# Editing a minibinder against Imm1

The target is the immunity protein Imm1 from Phytohabitans, or possibly one domain of it: MSVQYLATWAEGHRYDLDCAADVVPLLVSIHESHEPVVVTLEARVDVHGLRVTRGLHLGVGHEKRGFAFPYGRPNTGYAVHRGVRPWHRDLAFSFDGTATPFHPPETRITPEQVWELALSYVATGEPTEHVGWGCLPTRRKRPAG

The starting binder has 63 residues: DFREILRRILRILQRQNLSRSRKYFLFRRAVEELADDGPDEIYREMWRVFDDLYDEFLRMFRR

The binder's second helix lies across target strand residues, including Phe69, Tyr71, Phe95 and Phe102. Its third helix meets target loops around Thr53, Arg73 and Leu136 to Arg139.

Every structure and outcome here comes from prediction, and no binding was measured. Each candidate carries edits to the incumbent, the best binder so far, and is compared with it.

## Arg29Lys + Tyr54His

Binder Arg29 pairs with target Glu106 and hydrogen-bonds to the Pro101 backbone, while binder Tyr54 rests on target Gly72 and Arg73 and bonds to the Thr53 backbone. Can smaller relatives do these jobs?

The modelled interface deteriorates. The candidate has no reliable placement on the target, so neither edit can be singled out.

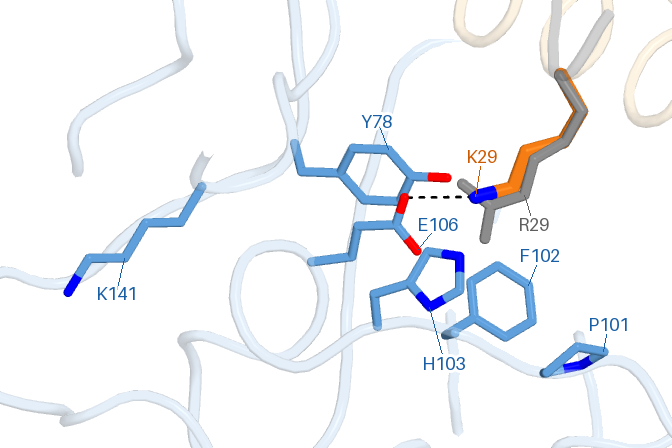
Arg29Lys near target Pro101 and Glu106, with the old side chain gray, the new one orange and target residues blue. Here and below, any dashes link polar atoms that lie close in one sampled model; the text goes by what most predictions agree on, which may be fewer bonds.

## Tyr43Leu + Leu58Gln

Binder Tyr43 covers target Leu136, Pro137 and Arg139, and binder Leu58 touches target Thr53. What follows from trimming one and making the other polar?

The modelled interface improves, and this becomes the incumbent. Leu43 keeps the Pro137 contact, and Gln58 hydrogen-bonds to the Thr53 backbone. An amide may suit that loop because it can satisfy an exposed backbone group, though either edit could be responsible.

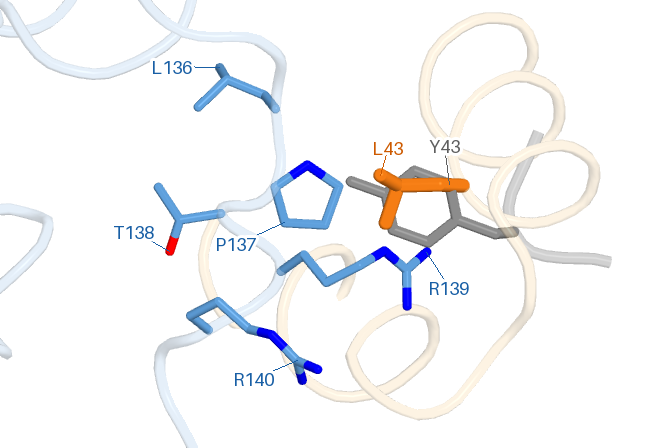
Tyr43Leu beside target Leu136, Pro137 and Arg139.

## Arg20Ile + Tyr24His + Asp55Glu

Binder Arg20 hydrogen-bonds to target Thr53 but sits near the similarly charged Arg51. Binder Tyr24 lies against target Tyr71 and bonds to Gly72 and Asn75, while binder Asp55 pairs with target Arg73. How does replacing all three fare?

It is predicted to be very harmful. Ile20 only grazes Tyr71, His24 bonds to target His57 in place of the loop, and Glu55 finds no lasting partner. Binder Asp51 also loses its salt bridge to Arg73, suggesting that the grip on this loop has loosened.

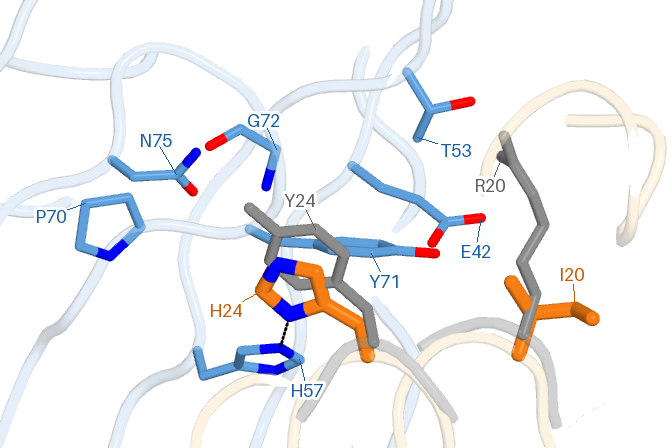
Tyr24His and Arg20Ile among target Thr53, His57, Tyr71 and Asn75.

## Asp36Glu + Asp55Glu

Binder Asp36 and Asp55 form salt bridges with target Arg142 and Arg73, respectively. Does length matter if charge is preserved?

This pair is expected to reduce affinity greatly. Glu36 switches to target Arg140, but Glu55 again goes unpartnered. Its extra methylene may carry the carboxylate out of position for Arg73.

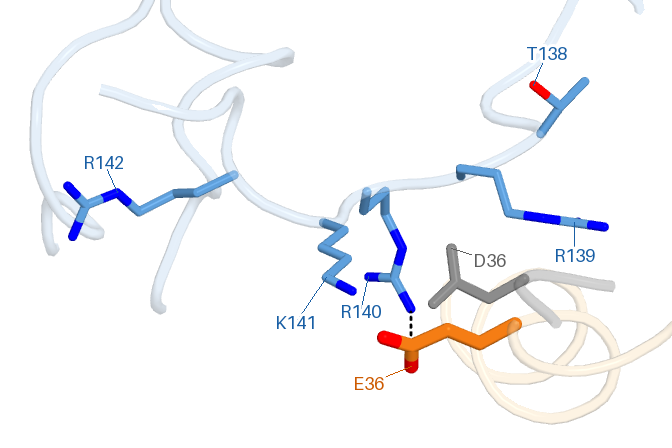
Asp36Glu near target Arg140 and Arg142.

## Asp36Glu + Trp47Phe

Binder Asp36 pairs with target Arg142, and binder Trp47 leans on target Leu136. What do a longer acid and a smaller ring bring?

The modelled interface deteriorates sharply. Glu36 makes no stable contact, and Phe47 moves to target Pro74. Binder Tyr24 and Phe50 both let go of target Asn75, so the binder may sit differently against that loop.

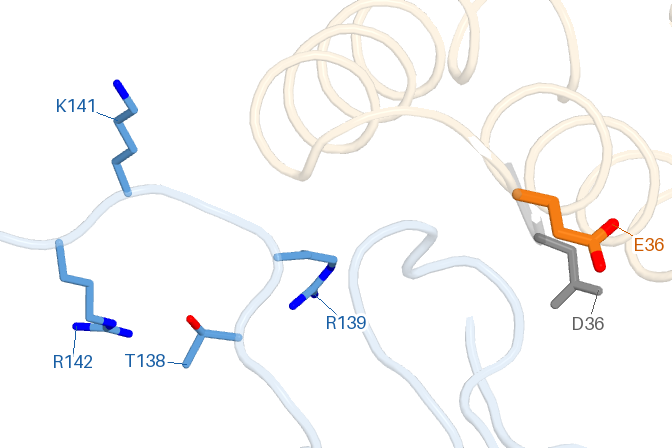
Asp36Glu near target Arg139 and Arg142.

## Asp36Glu + Tyr54Phe + Arg59Leu

Besides the Asp36 bridge to target Arg142, this candidate alters binder Tyr54, whose ring touches target Thr53, Gly72 and Arg73 and which bonds to the Thr53 backbone. Binder Arg59 has no regular partner. What is the net effect?

The combination is predicted to be helpful, and all three edits carry forward. Phe54 retains the packing without the hydrogen bond, suggesting that the ring matters more than the hydroxyl. Glu36 bonds through its backbone to target Arg139 and lies along Arg140 and Lys141, while Leu59 brushes target Leu50. Evidently Glu36 can be accommodated.

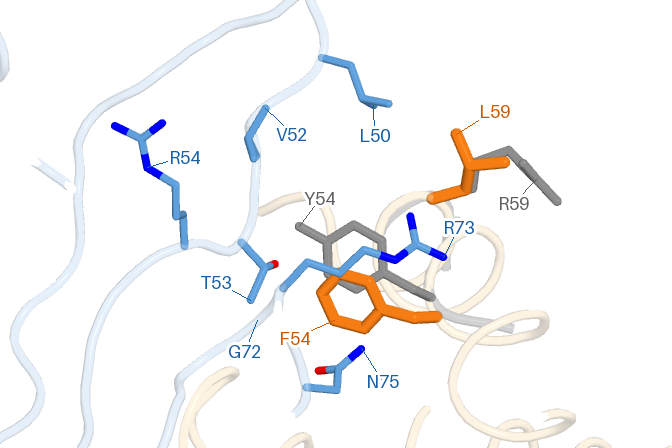
Tyr54Phe and Arg59Leu near target Leu50, Thr53, Gly72 and Arg73.

## Tyr24His + Trp47Phe

Binder Tyr24 now nestles among target His57, Pro70, Tyr71 and Gly72, and binder Trp47 spans target Leu136 and Pro137. Will smaller rings serve?

They are expected to reduce affinity. His24 keeps hydrogen bonds to Gly72 and Asn75 but packs only against Tyr71, and Phe47 shifts to target Asn75. Lost packing at either position could explain it.

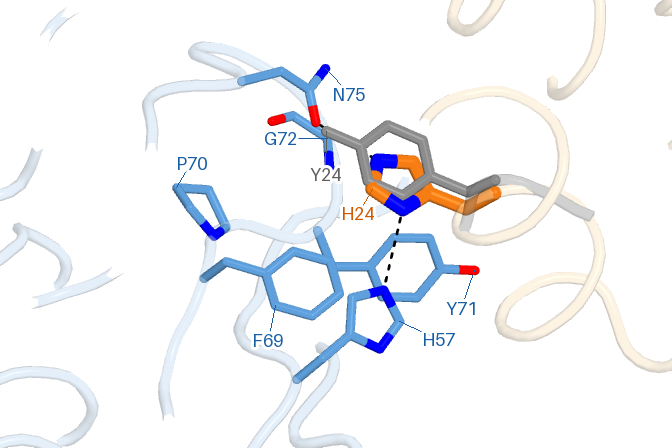
Tyr24His among target His57, Pro70, Tyr71, Gly72 and Asn75.

## Trp47Phe + Asp55Glu

Binder Trp47 rests on target Leu136 and Pro137, with binder Asp55 holding target Arg73. How do two conservative swaps combine?

The prediction is that they are severely harmful. Phe47 turns to target Pro74 and Glu55 loses the salt bridge, so both original contacts disappear despite the similar chemistry.

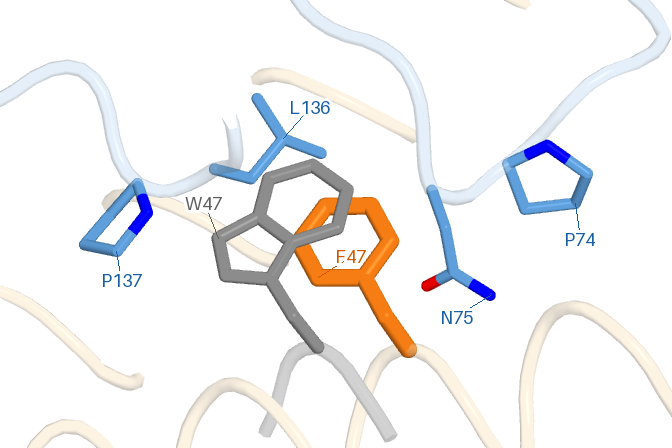
Trp47Phe between target Pro74, Asn75, Leu136 and Pro137.

## Tyr24His + Val49Ile + Asp55Glu

Binder Val49 makes no consistent target contact, whereas Tyr24 and Asp55 both engage the target's Gly72 to Asn75 loop. What happens when all three change?

A large deterioration appears in the modelled interface. Ile49 stays out of contact, His24 gives up the loop's hydrogen bonds, and Glu55 misses Arg73. The losses at that loop are the likelier cause.

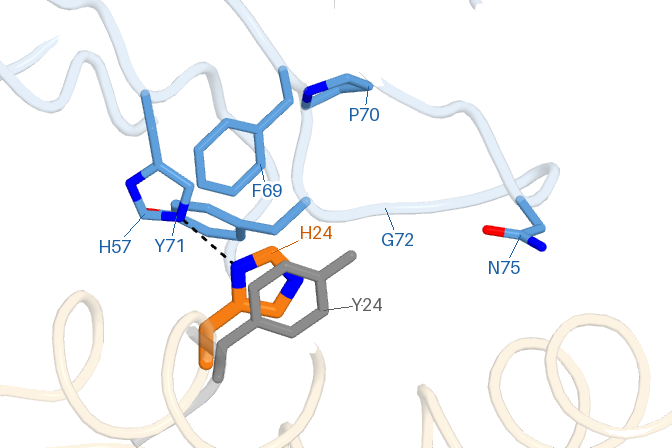
Tyr24His near target His57, Tyr71, Gly72 and Asn75.

## Gly38Tyr + Trp47Glu

Binder Gly38, in a loop, bonds through its backbone to target Arg139, and binder Trp47 packs against target Leu136 and Pro137. What comes of adding a ring at one site and trading a ring for an acid at the other?

The pair is expected to enhance affinity and becomes the incumbent. Tyr38 keeps the backbone bond, and Glu47 still touches Leu136. Binder Arg28 and Val31 gain contact with Leu136 and Pro137, respectively. Removing the bulky indole may let this target segment settle against the second helix, although neither edit is tested alone.

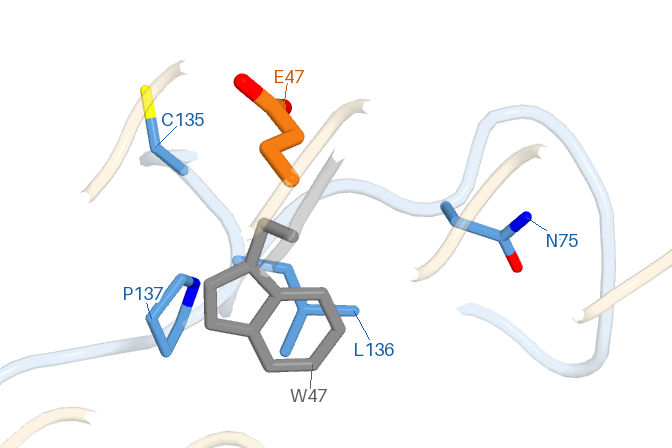
Trp47Glu beside target Leu136 and Pro137.

## Ser19Thr + Tyr24His

Binder Ser19 hydrogen-bonds to target Asp96, and binder Tyr24 reaches from target His57 to Asn75. How does an added methyl combine with a smaller ring?

The modelled interface deteriorates. Thr19 keeps its bond and adds packing on Asp96, but His24 contacts only His57 and Tyr71. Binder Asp51 loses its bridge to target Arg73, again suggesting a less secure loop.

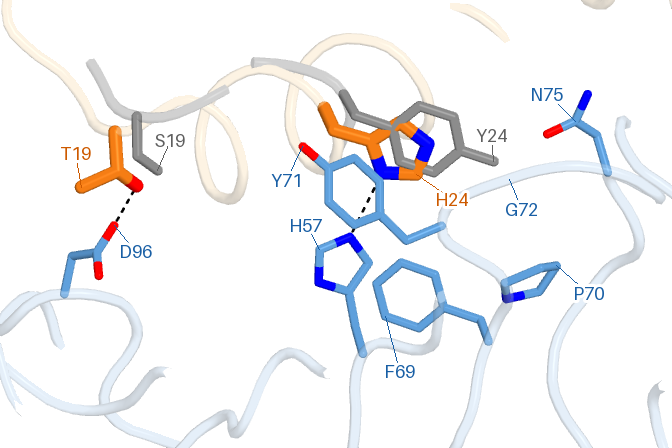
Tyr24His and Ser19Thr near target His57, Tyr71 and Asp96.

## Ser19Thr + Ser21Ala + Tyr24His

Binder Ser21 sits against target Thr40 and Tyr71, between the Ser19 bond to target Asp96 and the broad Tyr24 contact. Does removing its hydroxyl alter the previous result?

This set is also predicted to be harmful. Ala21 keeps its neighbours and reaches target Phe95, and Thr19 holds Asp96. His24 again loses Gly72 and Asn75, which probably matters more.

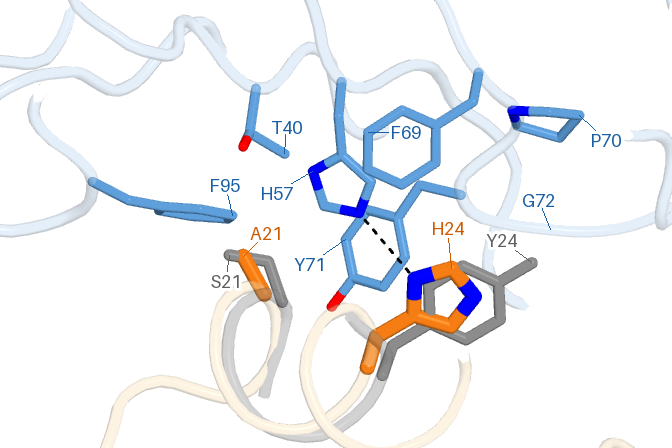
Tyr24His and Ser21Ala among target Thr40, His57, Tyr71 and Phe95.

## Ser19Thr + Tyr24His + Glu47Phe

Binder Glu47 touches target Leu136, while Ser19 and Tyr24 engage the target's Asp96 and Tyr71 regions. What does a ring at 47 do in this company?

Affinity is expected to fall. Thr19 retains Asp96, and His24 bonds to target His57 and Asn75 but packs less widely than tyrosine. Phe47 moves to target Pro137 as binder Arg28 leaves Leu136, so either ring could contribute.

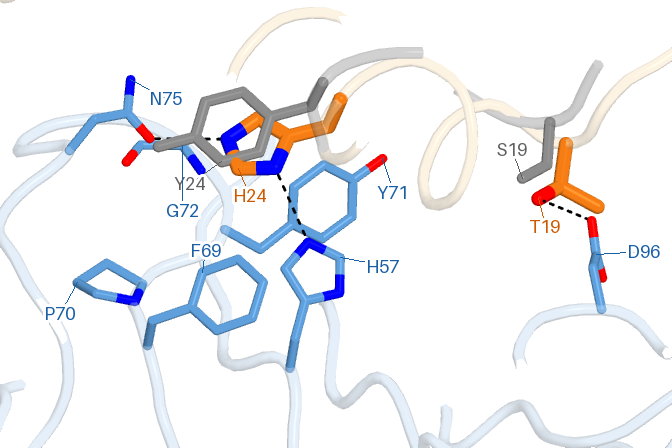
Tyr24His and Ser19Thr near target His57, Tyr71, Asn75 and Asp96.

## Ser19Thr + Glu47Phe + Phe61Val

Binder Ser19 bonds to target Asp96, Glu47 meets target Leu136, and Phe61 has no settled contact. How do edits here fare with Tyr24 left intact?

The modelled interface deteriorates. Thr19 holds Asp96 and Val61 remains uninvolved. Phe47 lies against target Asn75 and Pro137, while binder Arg28 and Val31 lose Leu136 and Pro137. The ring may disturb that segment's fit against the second helix.

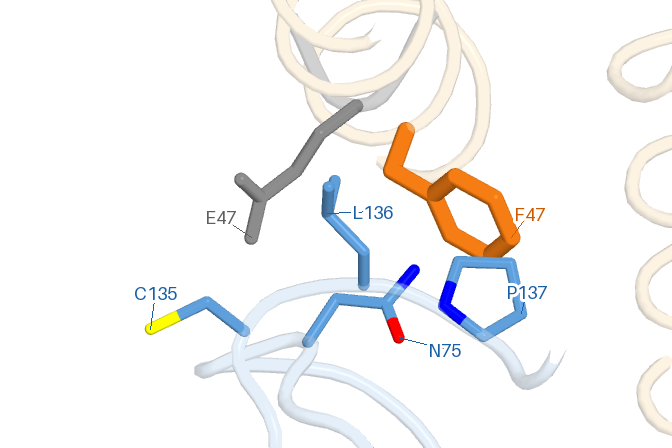
Glu47Phe near target Asn75, Leu136 and Pro137.

## Arg20Ile + Glu47Phe

Binder Arg20 lies against target Arg51 and bonds to Thr53, and binder Glu47 touches target Leu136. What if both charges become hydrophobic groups?

A steep reduction in affinity is expected. Ile20 makes only glancing contact with target Tyr71, and Phe47 rests on Pro137 while binder Arg28 and Val31 again lose their hold on that segment. Arginine's reach and hydrogen bond may outweigh its repulsion from Arg51.

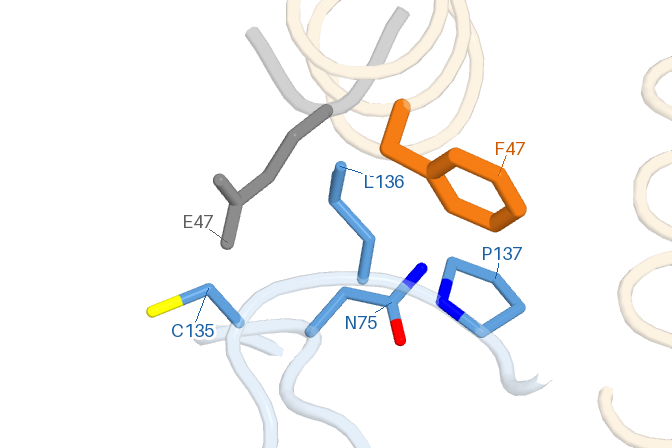
Glu47Phe beside target Leu136 and Pro137.

## Ser21Ala + Tyr24His + Asp55Glu

Binder Ser21 and Tyr24 both touch target Tyr71, and binder Asp55 pairs with target Arg73. How does this stretch respond to three edits?

They are predicted to be highly harmful. No dependable binding arrangement emerges, so contacts cannot explain the result, though it agrees with earlier candidates carrying His24 and Glu55.

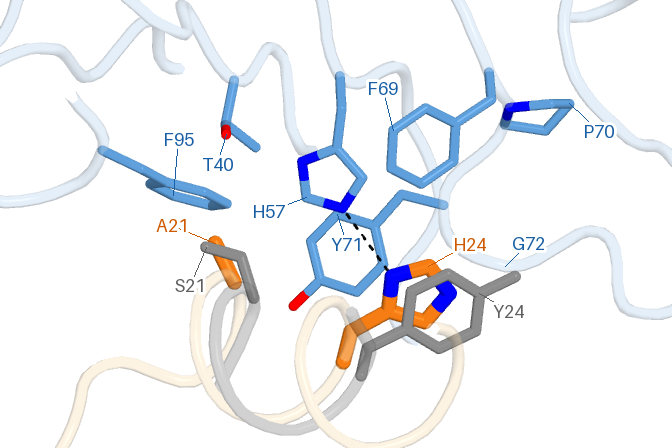
Tyr24His and Ser21Ala near target Thr40, His57 and Tyr71.

## Glu33Asp + Glu47Leu + Phe50Met

Binder Glu33 skims target Arg140, Glu47 touches target Leu136, and binder Phe50 bridges target Asn75 and Leu136. What do a shorter acid and two non-aromatic hydrophobes offer?

The modelled interface deteriorates. Asp33 and Met50 have no persistent contacts, and Leu47 moves to Asn75. Binder Arg28 and Val31 also part from Leu136 and Pro137, so weaker support for that segment is a plausible cause.

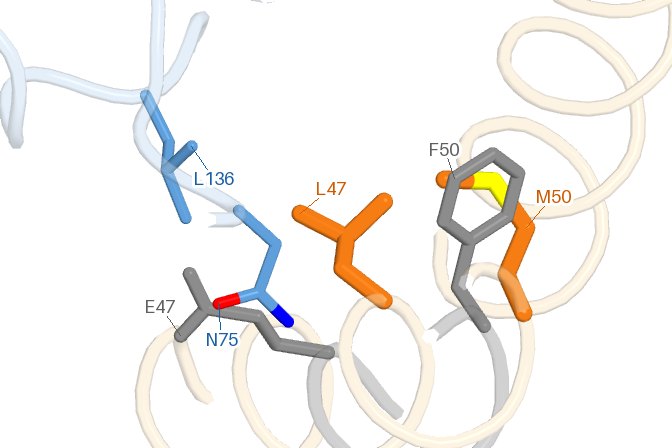
Glu47Leu and Phe50Met near target Asn75 and Leu136, with the old binder laid onto the new pose.

## Leu43Met + Phe54Tyr

Binder Leu43 rests on target Pro137 and Arg139, and binder Phe54 on target Thr53, Gly72 and Arg73. What do a more flexible chain and a restored hydroxyl change?

The pair is predicted to be harmful. Met43 keeps the same partners, and Tyr54 gains hydrogen bonds to the Thr53 and Arg73 backbones. Packing on Thr53 disappears, as does binder Glu47's contact with Leu136, but the contacts offer no clear explanation.

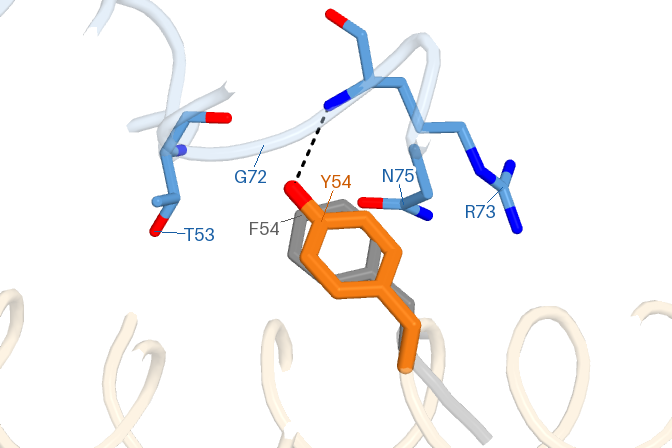
Phe54Tyr among target Thr53, Gly72, Arg73 and Asn75.

## Glu36Asp + Asp55Ala

Binder Glu36 lightly touches target Arg139 and Arg140, and binder Asp55 pairs with target Arg73. What results from shortening one acid and removing the other?

The modelled interface deteriorates greatly. Asp36 just brushes target Thr138 and Lys141, while Ala55 has no stable partner. Alanine and glutamate at 55 both forfeit the Arg73 bridge, making that loss the likely common cause.

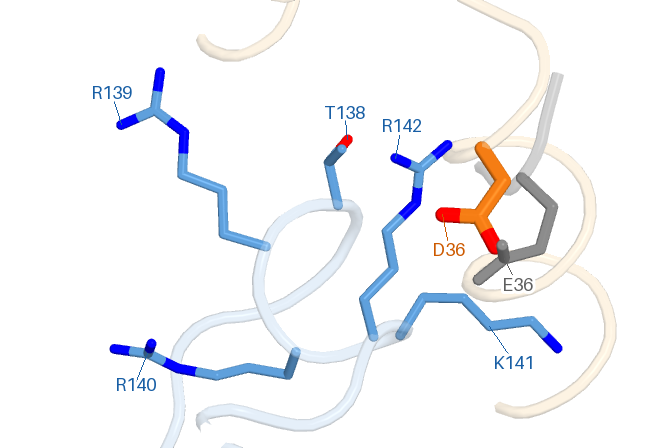
Glu36Asp near target Thr138, Arg139, Arg140 and Lys141.

## What this target wants

The best design carries Asp36Glu + Gly38Tyr + Tyr43Leu + Trp47Glu + Tyr54Phe + Leu58Gln + Arg59Leu. Its modelled interface is confidently placed and greatly improved over the start.

Its sequence is: DFREILRRILRILQRQNLSRSRKYFLFRRAVEELAEDYPDEILREMERVFDDLFDEFQLMFRR

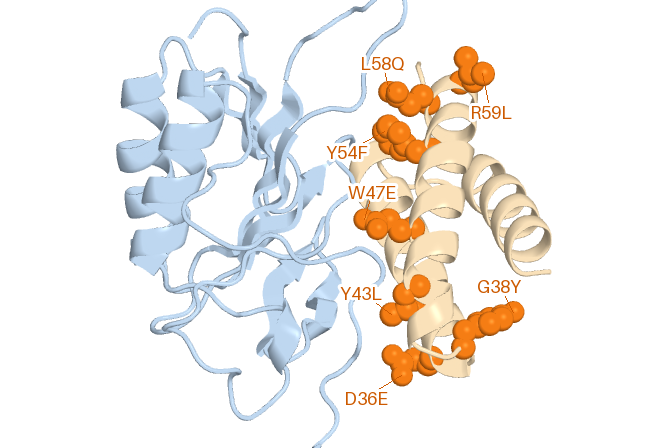
The final complex, with the target pale blue, the binder pale orange and side chains that differ from the start as orange spheres.

On the binder's second helix, the predictions favor Tyr24, which combines broad packing with hydrogen bonds to target Gly72 and Asn75. They also favor keeping Arg20 by target Thr53 and, more tentatively, Arg29 by target Glu106. Binder Phe25, never edited, supplies aromatic packing against target Phe69, Phe95 and Phe102.

On the third helix, they favor a short acid at 55, working beside Asp51 to hold target Arg73, with Phe54 against that loop and the polar Gln58 at the Thr53 backbone. Around target Leu136 to Arg139, the preferred binder set is Leu43, Glu47 and Phe50, with Asp40 pairing with Arg139.

The predictions disfavor His24, Ile20, Phe47 and either lengthening or removing the acid at 55. Because edits always come in groups, these preferences are inferred from recurring patterns. The most consistent is that a conservative-looking swap can still cost the contact that the original side chain made.